# Designing a nanobody against bacterial ribonuclease H

The target is bacterial ribonuclease H: MGTVIIHTDGGCRGNPGKGAWAAIIHDTTGGMKLEIGGSAPHTTNNKMELLAAIEALARLTEPCAVTLISDSTYLVKGMTEWITGWVRRGWKKSDKKPVENRDLWERLIELSKPHRMSWQWVRGHASNPGNERCDVIVNELMDRAHGSSIVRHERQVQ

The starting nanobody is: QVQLQESGGGLVQAGGSLRLSCAASGTLSSIPAIGWYRQAPGKQREWVAGILNSGLALYADFVKGRFTISRDNAKNTVFLQMNSLKPEDTAVYYCNRWSFPLNSGRGPWGKGTQVTVSS

Co-folded model of the target and the binder:
Amino acid sequence: MGTVIIHTDGGCRGNPGKGAWAAIIHDTTGGMKLEIGGSAPHTTNNKMELLAAIEALARLTEPCAVTLISDSTYLVKGMTEWITGWVRRGWKKSDKKPVENRDLWERLIELSKPHRMSWQWVRGHASNPGNERCDVIVNELMDRAHGSSIVRHERQVQ
Amino acid sequence: QVQLQESGGGLVQAGGSLRLSCAASGTLSSIPAIGWYRQAPGKQREWVAGILNSGLALYADFVKGRFTISRDNAKNTVFLQMNSLKPEDTAVYYCNRWSFPLNSGRGPWGKGTQVTVSS
């Protein structure tokens, strides 16, 4: 089983507002790195954090040992702490209201199933180069996107 | 189960060009990723280039912009356009399922197609 490190980040300007997501996929055995990202014209920070993880996992073509590193408490606690209870209770919160972003959570669960997942939280804006690079990509995407346009980032790192 | 078959190799002088074809026996879009690999005599098989079903193309560093991988869904074929060929590009070239991001081939290997670059 191959070993992959994924750094993800999502961001948004406004509440809700223009946002973007980014991920870096790194094969630790072969040294290949791929940067991906995309903008969204009207979204939330939490949706962008989920989408970054979804898009990165969707690129994997076989089961891997995956370490996914994020500064999103929402994403990491969701996948490590909350998901079991949400599924058991039919996607209802303790107040019986629907869990937000159920569709994104369900997609993320499905994409995670083939892999040996390790979800790791890091403090944002600390000296983690992968998360710092994702933050740069997110901000560049939001700077470039205007109106309803969608801007994408895809770059093979040499 | 979709089969992949290589063709398009040949003898060419240094600086020349060749286009290799990887023909799928079934629906190409059912394969998430396809890669080209090469093996020179006495060397291990190495990844050259790959293309995801999304159309994203990636290349080994030694390609240095000389090769272009593409897919044509109407022809059910993945192509490798090789330009500015050098004698060190001489090898048997193979296409196979590409295990992104691990850069490995997944599945049976075909006979390949010989590329010979004379100086």
């Amino acid at each position: 089983m191959g070993t992959v490190i994924i750094h993800t980040d999502g961001g948004c300007r406004g509440n809700p507002g223009k946002g973007a997501w980014a991920a870096i996929i790194h094969d630790t055995t072969g040294g290949m790195k791929l940067e991906i990202g995309g903008s969204a014209p009207h979204t939330t920070n939490n949706k962008m954090e989920l989408l970054a993880a979804i898009e990165a996992l969707a690129r994997l073509t076989e089961p891997c040992a995956v370490t996914l590193i994020s500064d999103s408490t929402y994403l990491v606690k969701g996948m490590t702490e909350w998901i079991t209870g949400w599924v058991r209770r039919g996607w209802k919160k303790s107040d019986k209201k629907p869990v937000e972003n159920r569709d994104l959570w369900e997609r993320l669960i499905e994409l995670s199933k083939p892999h040996r997942m390790s979800w790791q939280w890091v403090r944002g804006h600390a000296s983690n180069p992968g998360n710092e690079r994702c933050d740069v990509i997110v901000n560049e995407l939001m700077d470039r996107a205007h109106g309803s346009s969608i801007v994408r980032h895809e770059r093979q790192v040499q | 189960q979709v089969q992949l078959q290589e063709s398009g190799g040949g003898l060419v002088q240094a600086g020349g060009s060749l286009r290799l074809s990887c023909a799928a026996s079934g629906t190409l879009s059912s394969i998430p990723a396809i890669g080209w690999y090469r093996q020179a005599p006495g060397k291990q098989r190495e990844w050259v280039a790959g293309i995801l079903n999304s159309g994203l193309a990636l290349y080994a560093d030694f390609v240095k912009g000389r090769f272009t991988i593409s897919r044509d869904n109407a022809k059910n074929t993945v192509f490798l356009q090789m330009n500015s060929l050098k004698p060190e590009d001489t090898a048997v070239y193979y296409c196979n399922r590409w295990s992104f991001p691990l850069n490995s081939g997944r599945g049976p290997w075909g006979k390949g197609t010989q590329v010979t670059v004379s100086s």

All structures here, and the effect of every swap, are inferred from computational prediction rather than measured.

## CDR3 and CDR1

The first candidate is P101T, in the binder's CDR3, where the proline rests against target V4, I25 and L60. It scores far below the starting design, which stays as the baseline. The prediction gives no reliable placement for this variant, so there are no new contacts to read. A likely reason is that the proline's compact, nonpolar ring suits this hydrophobic patch, while threonine brings a hydroxyl to it and loosens the loop.

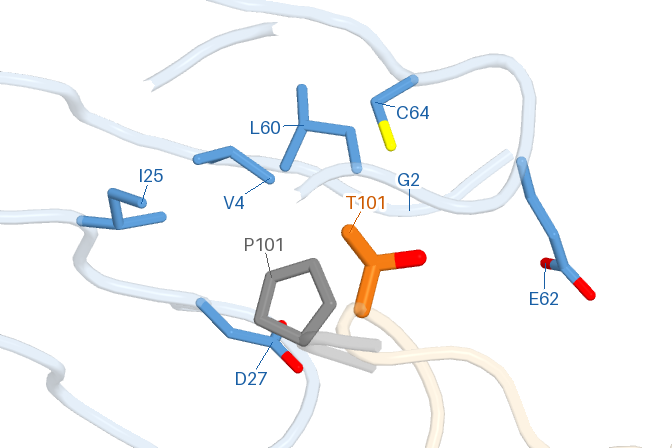
P101T near target V4, I25 and L60, with the old side chain in gray, the new one in orange and target residues in blue. Each close-up shows one of several predicted models, with close polar atoms joined by dashes; only those that persist from model to model count as bonds in the text.

P101R/L102Q changes the same proline along with binder L102, which lies against target G2 and D27. The pair comes out far behind in the prediction, and the complex is too uncertain to interpret. A long, charged arginine seems a poor match for the proline's nonpolar surroundings, though its effect cannot be separated from the glutamine's.

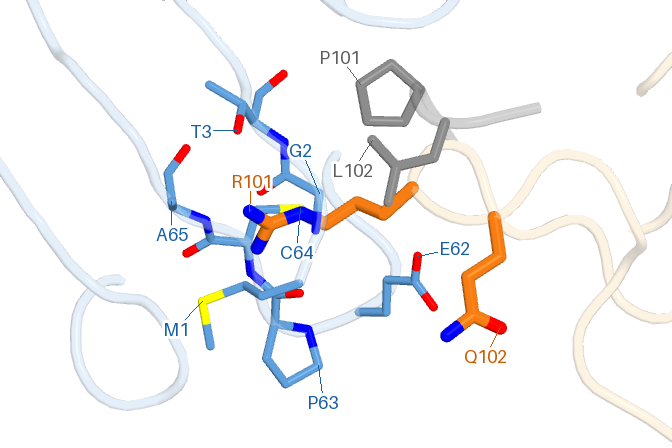
P101R/L102Q laid onto the baseline's pose, near target M1, G2, E62 and C64.

Next is P32R/F100E. Binder P32, in CDR1, touches target T61, while binder F100 sits among target I25, M32, L34 and R59 and makes a backbone hydrogen bond to T61. This candidate scores far below the baseline, with no dependable docking. Burying a carboxylate where an aromatic ring used to be is usually costly, but the arginine could also contribute.

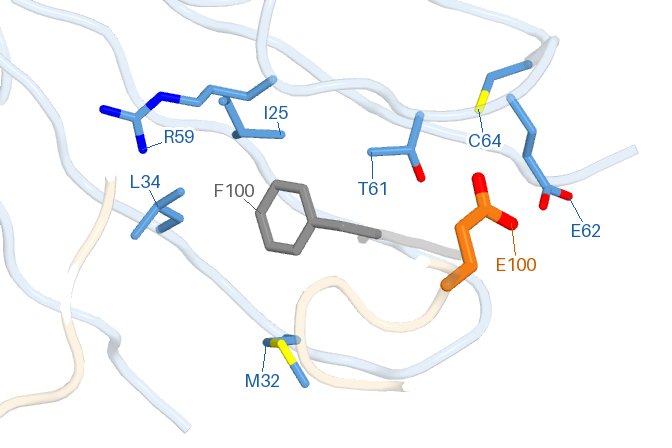
F100E with target I25, M32, L34, R59 and T61.

N103P replaces a CDR3 asparagine that only grazes target M32. It comes out ahead in the prediction and becomes the baseline. The new proline just brushes target D27 and T29, and binder F100 loses its contact with target M32, so the contacts do not explain the gain. Proline restricts the backbone, and it may hold the loop in a useful shape better than asparagine does.

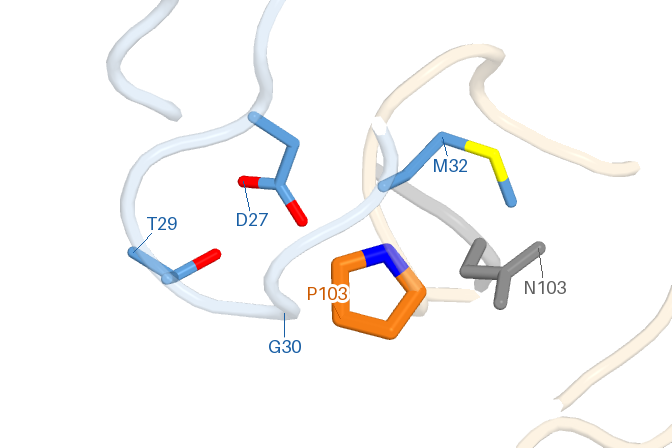
N103P beside target D27, T29, G30 and M32.

## CDR2 and the middle of CDR3

With P103 carried forward, L58F enlarges a CDR2 side chain that sits against target M32 and Q156. The result is far below the baseline, and the nanobody no longer has a trustworthy position on the target. Both side chains are hydrophobic, so the trouble is probably shape: a broad, rigid ring may not fit where leucine does.

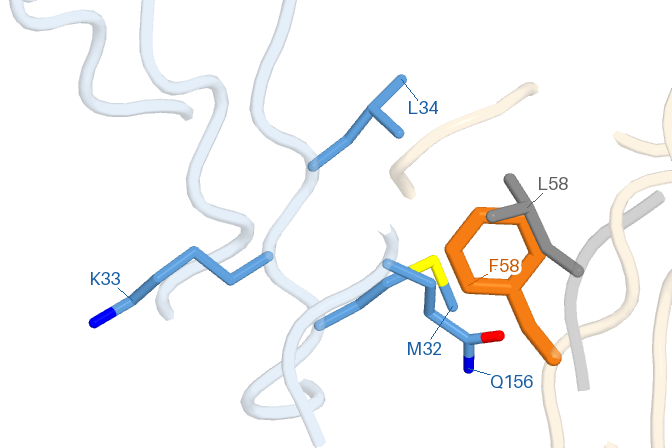
L58F next to target M32, L34 and Q156.

F100Q changes only the binder's phenylalanine, which now contacts target I25, L34 and R59 and is hydrogen bonded, backbone to backbone, with T61. The prediction puts it far behind and yields no credible complex. Glutamine has the same backbone groups available for bonding, which suggests that the ring matters, covering the nonpolar surface and perhaps positioning the backbone too.

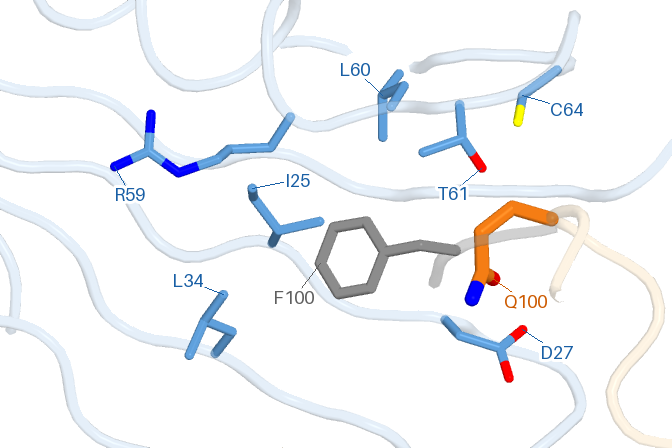
F100Q overlaid on the baseline's pose, among target I25, L34, R59 and T61.

In CDR2, L56R replaces a leucine lying against target L34 and E154. It scores far below the baseline. One might expect arginine to pair with the glutamate, but no reliable structure emerges to show that. A nearby opposite charge is evidently not enough, and the bulky guanidinium group may be hard to accommodate.

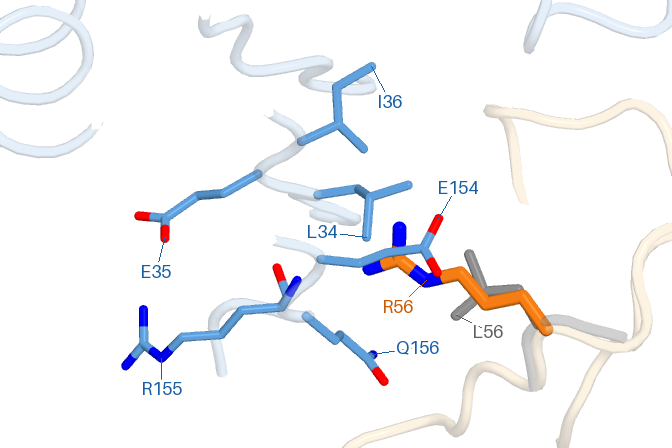
L56R placed on the baseline's pose, near target L34, E154 and R155.

F100Y/P101H alters adjacent CDR3 residues: the phenylalanine on target I25, L34 and R59, and the proline on target V4, I25, D27 and L60. Together they come out far behind, leaving the binding arrangement unresolved. Each swap adds size and polarity against a largely nonpolar surface, so either or both could be responsible.

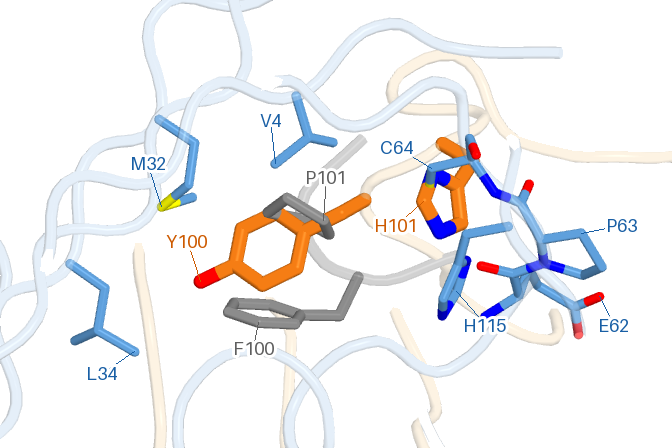
F100Y/P101H superimposed on the baseline's pose, with target V4, M32, L34 and E62.

P101G removes the binder's proline ring from target V4, I25, D27 and L60. This candidate also scores far below the baseline and cannot be placed with confidence. Glycine is too small to clash, so crowding cannot be the whole story at this position. More likely, proline supplies both nonpolar contact and a fixed backbone turn, a combination that none of the tested replacements offers.

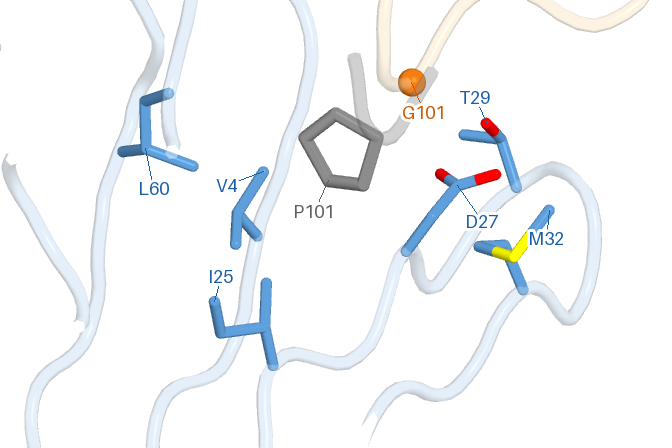
P101G laid onto the baseline's pose, facing target V4, I25, D27 and L60.

## The CDR2 leucines and the residues facing target T61 and E62

L56I puts an isomer in place of the binder leucine that touches target L34 and E154. It scores about level with the baseline and is not carried forward. Isoleucine keeps the same partners, and binder L58 picks up a contact with target L34. The site appears indifferent to where the side chain branches.

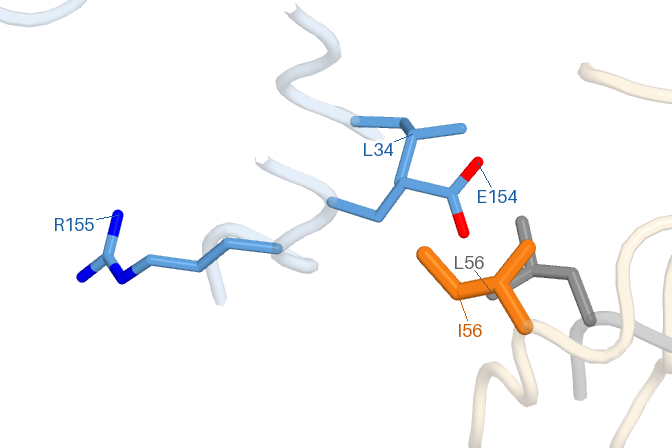
L56I beside target L34, E154 and R155.

L58T puts a smaller, more polar residue where the binder's leucine meets target M32 and Q156. It comes out behind in the prediction. Threonine still reaches Q156 but loses M32, and binder framework residue W47 loses that methionine as well. Taken with L58F, this suggests that position 58 needs enough nonpolar reach to cover the methionine without the bulk of a ring.

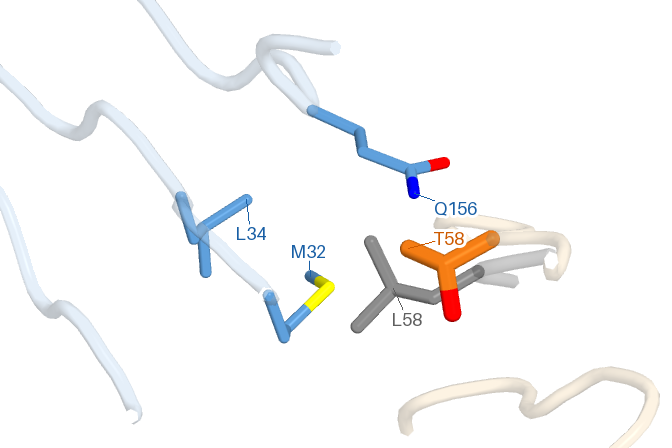
L58T with target M32, L34 and Q156.

P32T/S99Y changes binder P32, now in only light contact with target T61, and binder S99, which sits against target E62. The pair scores far below the baseline, and no convincing complex is predicted. Tyrosine may be too large for the serine's space, or CDR1 may depend on its proline. Both candidates that change binder P32 carry another swap, so the question stays open.

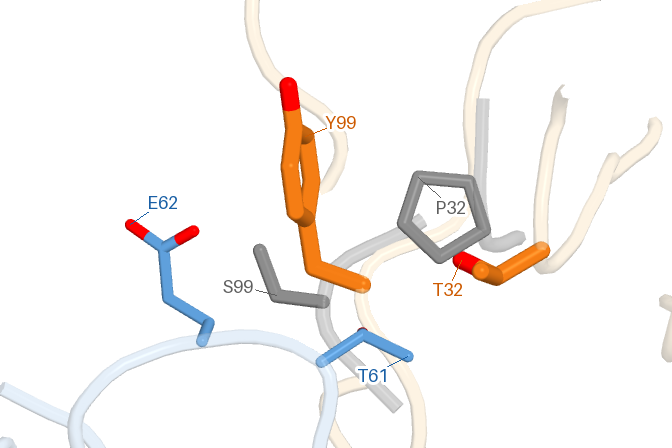
P32T/S99Y near target T61 and E62.

L56K brings a positive charge to the CDR2 position facing target L34 and E154. The prediction is essentially unchanged, and the baseline keeps its leucine. Lysine lies against E154 without a salt bridge and gives up L34. Charge alone therefore seems not to explain L56R; arginine's broader end group is the likelier problem.

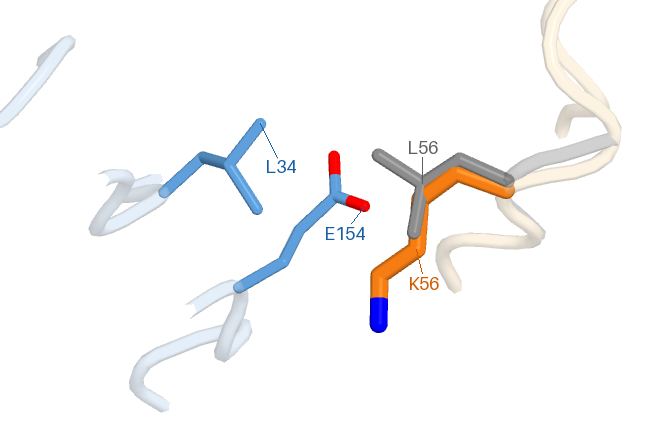
L56K alongside target L34 and E154.

## CDR3 on either side of F100 and P101

In L102K/P103R, the binder's outgoing leucine contacts target G2 and C64, and its outgoing proline skims target D27 and T29. This candidate scores above the baseline, and both swaps are carried forward. K102 forms a salt bridge with target E62, while R103 hydrogen bonds to the backbone of target G30 and lies along M32. Binder F100 also regains that methionine. Long, positive side chains plausibly suit this acidic border of the hydrophobic patch, although this comparison cannot divide the credit between them.

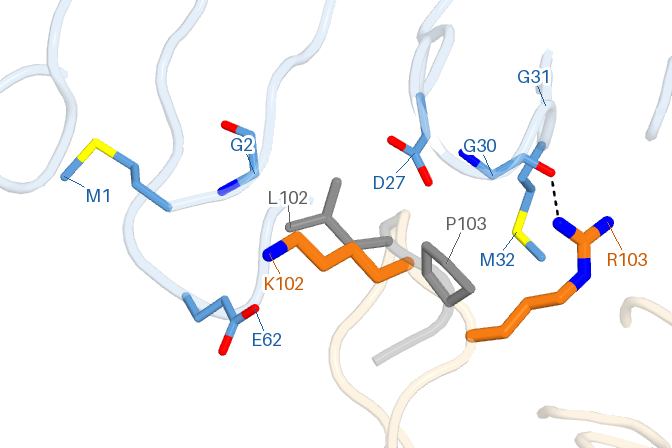
L102K/P103R with target D27, G30, M32 and E62.

W98T shrinks a CDR3 tryptophan that leans on target M32 and makes a backbone hydrogen bond to target T61. It comes out ahead in the prediction and joins the baseline. Threonine itself hardly reaches T61, but contacts shift elsewhere. Binder L52 and S54 now meet target R59, and binder L58 trades target Q156 for L34, while binder L56 loses L34 and F100 loses M32. Removing the large ring may let CDR2 settle differently against the target, which would be a reason not to assume that a big contacting residue is helping.

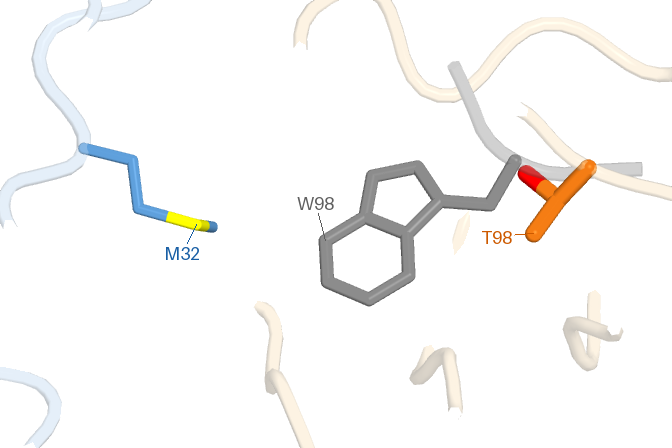
W98T next to target M32.

## Position 57 in CDR2 and position 103 in CDR3

On the baseline carrying T98, K102 and R103, A57V enlarges a binder alanine that has only glancing contact with target Q156. It scores below the baseline and is dropped. Valine touches Q156 just as lightly, so the contacts offer no explanation. Its branched side chain might disturb the local shape of CDR2.

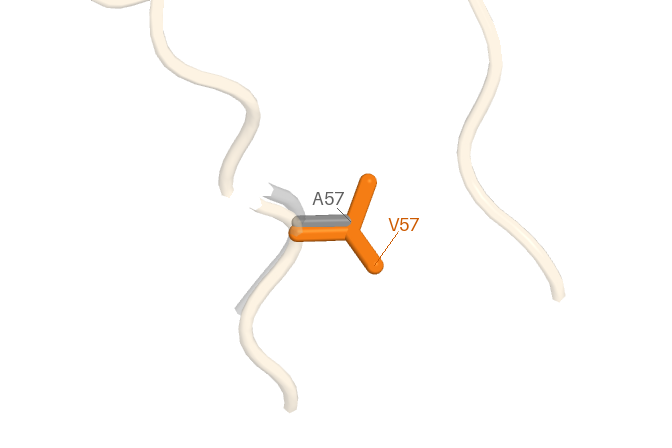
A57V, with no target residue close enough to be drawn.

A57V/R103P combines that valine with a return to proline at binder position 103, where arginine now forms a salt bridge with target D27 and rests on M32. The combination comes out far behind. Valine still only grazes target Q156, and proline keeps M32 but loses the salt bridge. Binder S99 loses its hydrogen bond to target E62, and P101 slips off target E62 and C64. Binder L56, L58 and F100 recover earlier contacts, apparently without making up the difference. Since the drop exceeds that of A57V alone, suspicion falls on the proline.

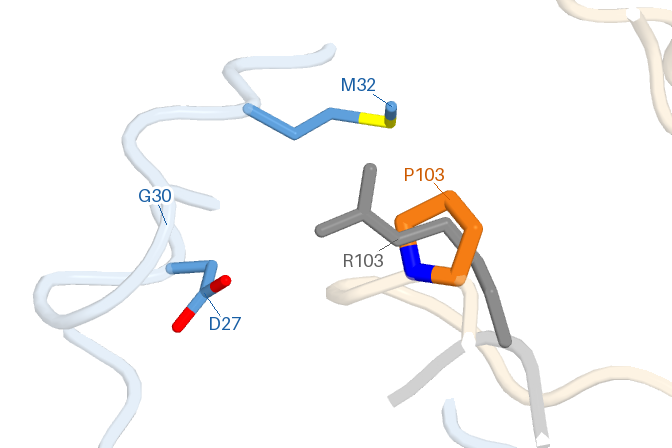
R103P from the paired swap, near target D27, G30 and M32.

R103P alone takes the binder's arginine away from target D27 and M32 while leaving A57 in place. It scores far below the baseline, so arginine stays. Proline again holds M32 without the salt bridge. Binder P101 loses target E62 and C64, and K102 loses target M1, although binder L58 and F100 gain contacts. This isolates position 103: proline scored above asparagine in an earlier background, but it cannot supply the charge pairing that probably anchors this loop.

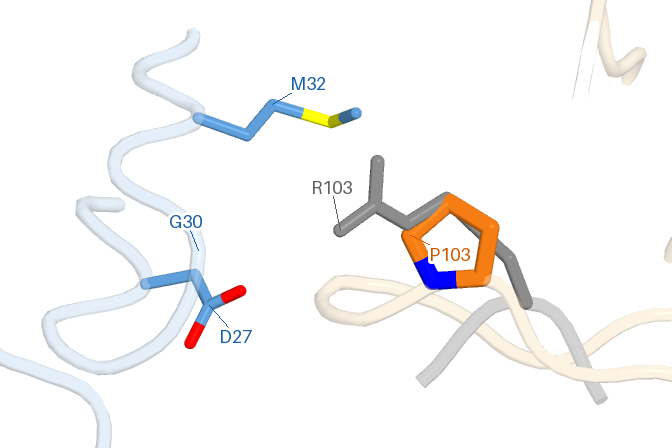
R103P alone, with target D27, G30 and M32.

## The interface as a whole

The best design carries W98T/L102K/N103R relative to the start. It scores far above the starting nanobody, and its interface is predicted with confidence.

Its sequence is: QVQLQESGGGLVQAGGSLRLSCAASGTLSSIPAIGWYRQAPGKQREWVAGILNSGLALYADFVKGRFTISRDNAKNTVFLQMNSLKPEDTAVYYCNRTSFPKRSGRGPWGKGTQVTVSS

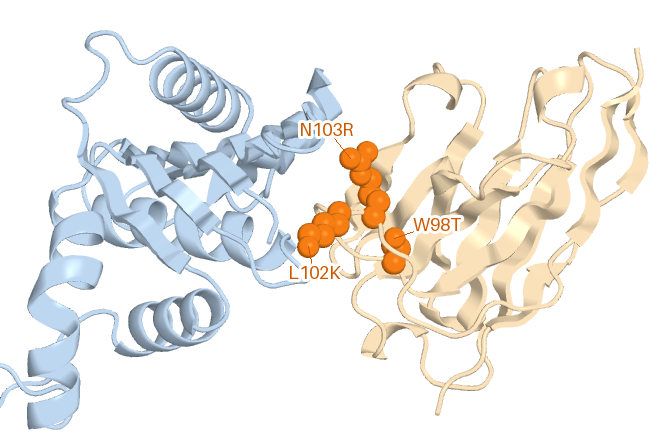
The whole final complex, with the target in pale blue, the binder in pale orange and the side chains changed by W98T/L102K/N103R as orange spheres.

The predictions favor a CDR3 with a nonpolar center and charged residues alongside it. Binder F100 covers target I25, L34 and L60 and pairs its backbone with that of T61, while binder P101 ends up against target D27, E62 and C64. Every candidate that changes either one falls far behind, so phenylalanine and proline are the residues to keep.

Around that center, the favored side chains complement the target's acids. Binder R103 forms a salt bridge with target D27 and has the clearest support from a single swap. Target E62 receives a salt bridge from binder R106, a hydrogen bond from S99, and packing and a backbone hydrogen bond from K102, though none of those positions is tested alone. At binder position 98, the smaller threonine is preferred to tryptophan.

In CDR2, the predictions favor leucine at 58, covering target M32 and L34, with framework W47 also on the methionine. Binder L52 and S54 meet target R59, and binder Y59 makes a backbone hydrogen bond to target Q156. Binder position 56 accepts leucine, isoleucine or lysine about equally. For predicted binding, the things to avoid are arginine at 56, valine at 57, phenylalanine or threonine at 58, polar or flexible replacements at 100 and 101, and giving up the arginine at 103 for proline.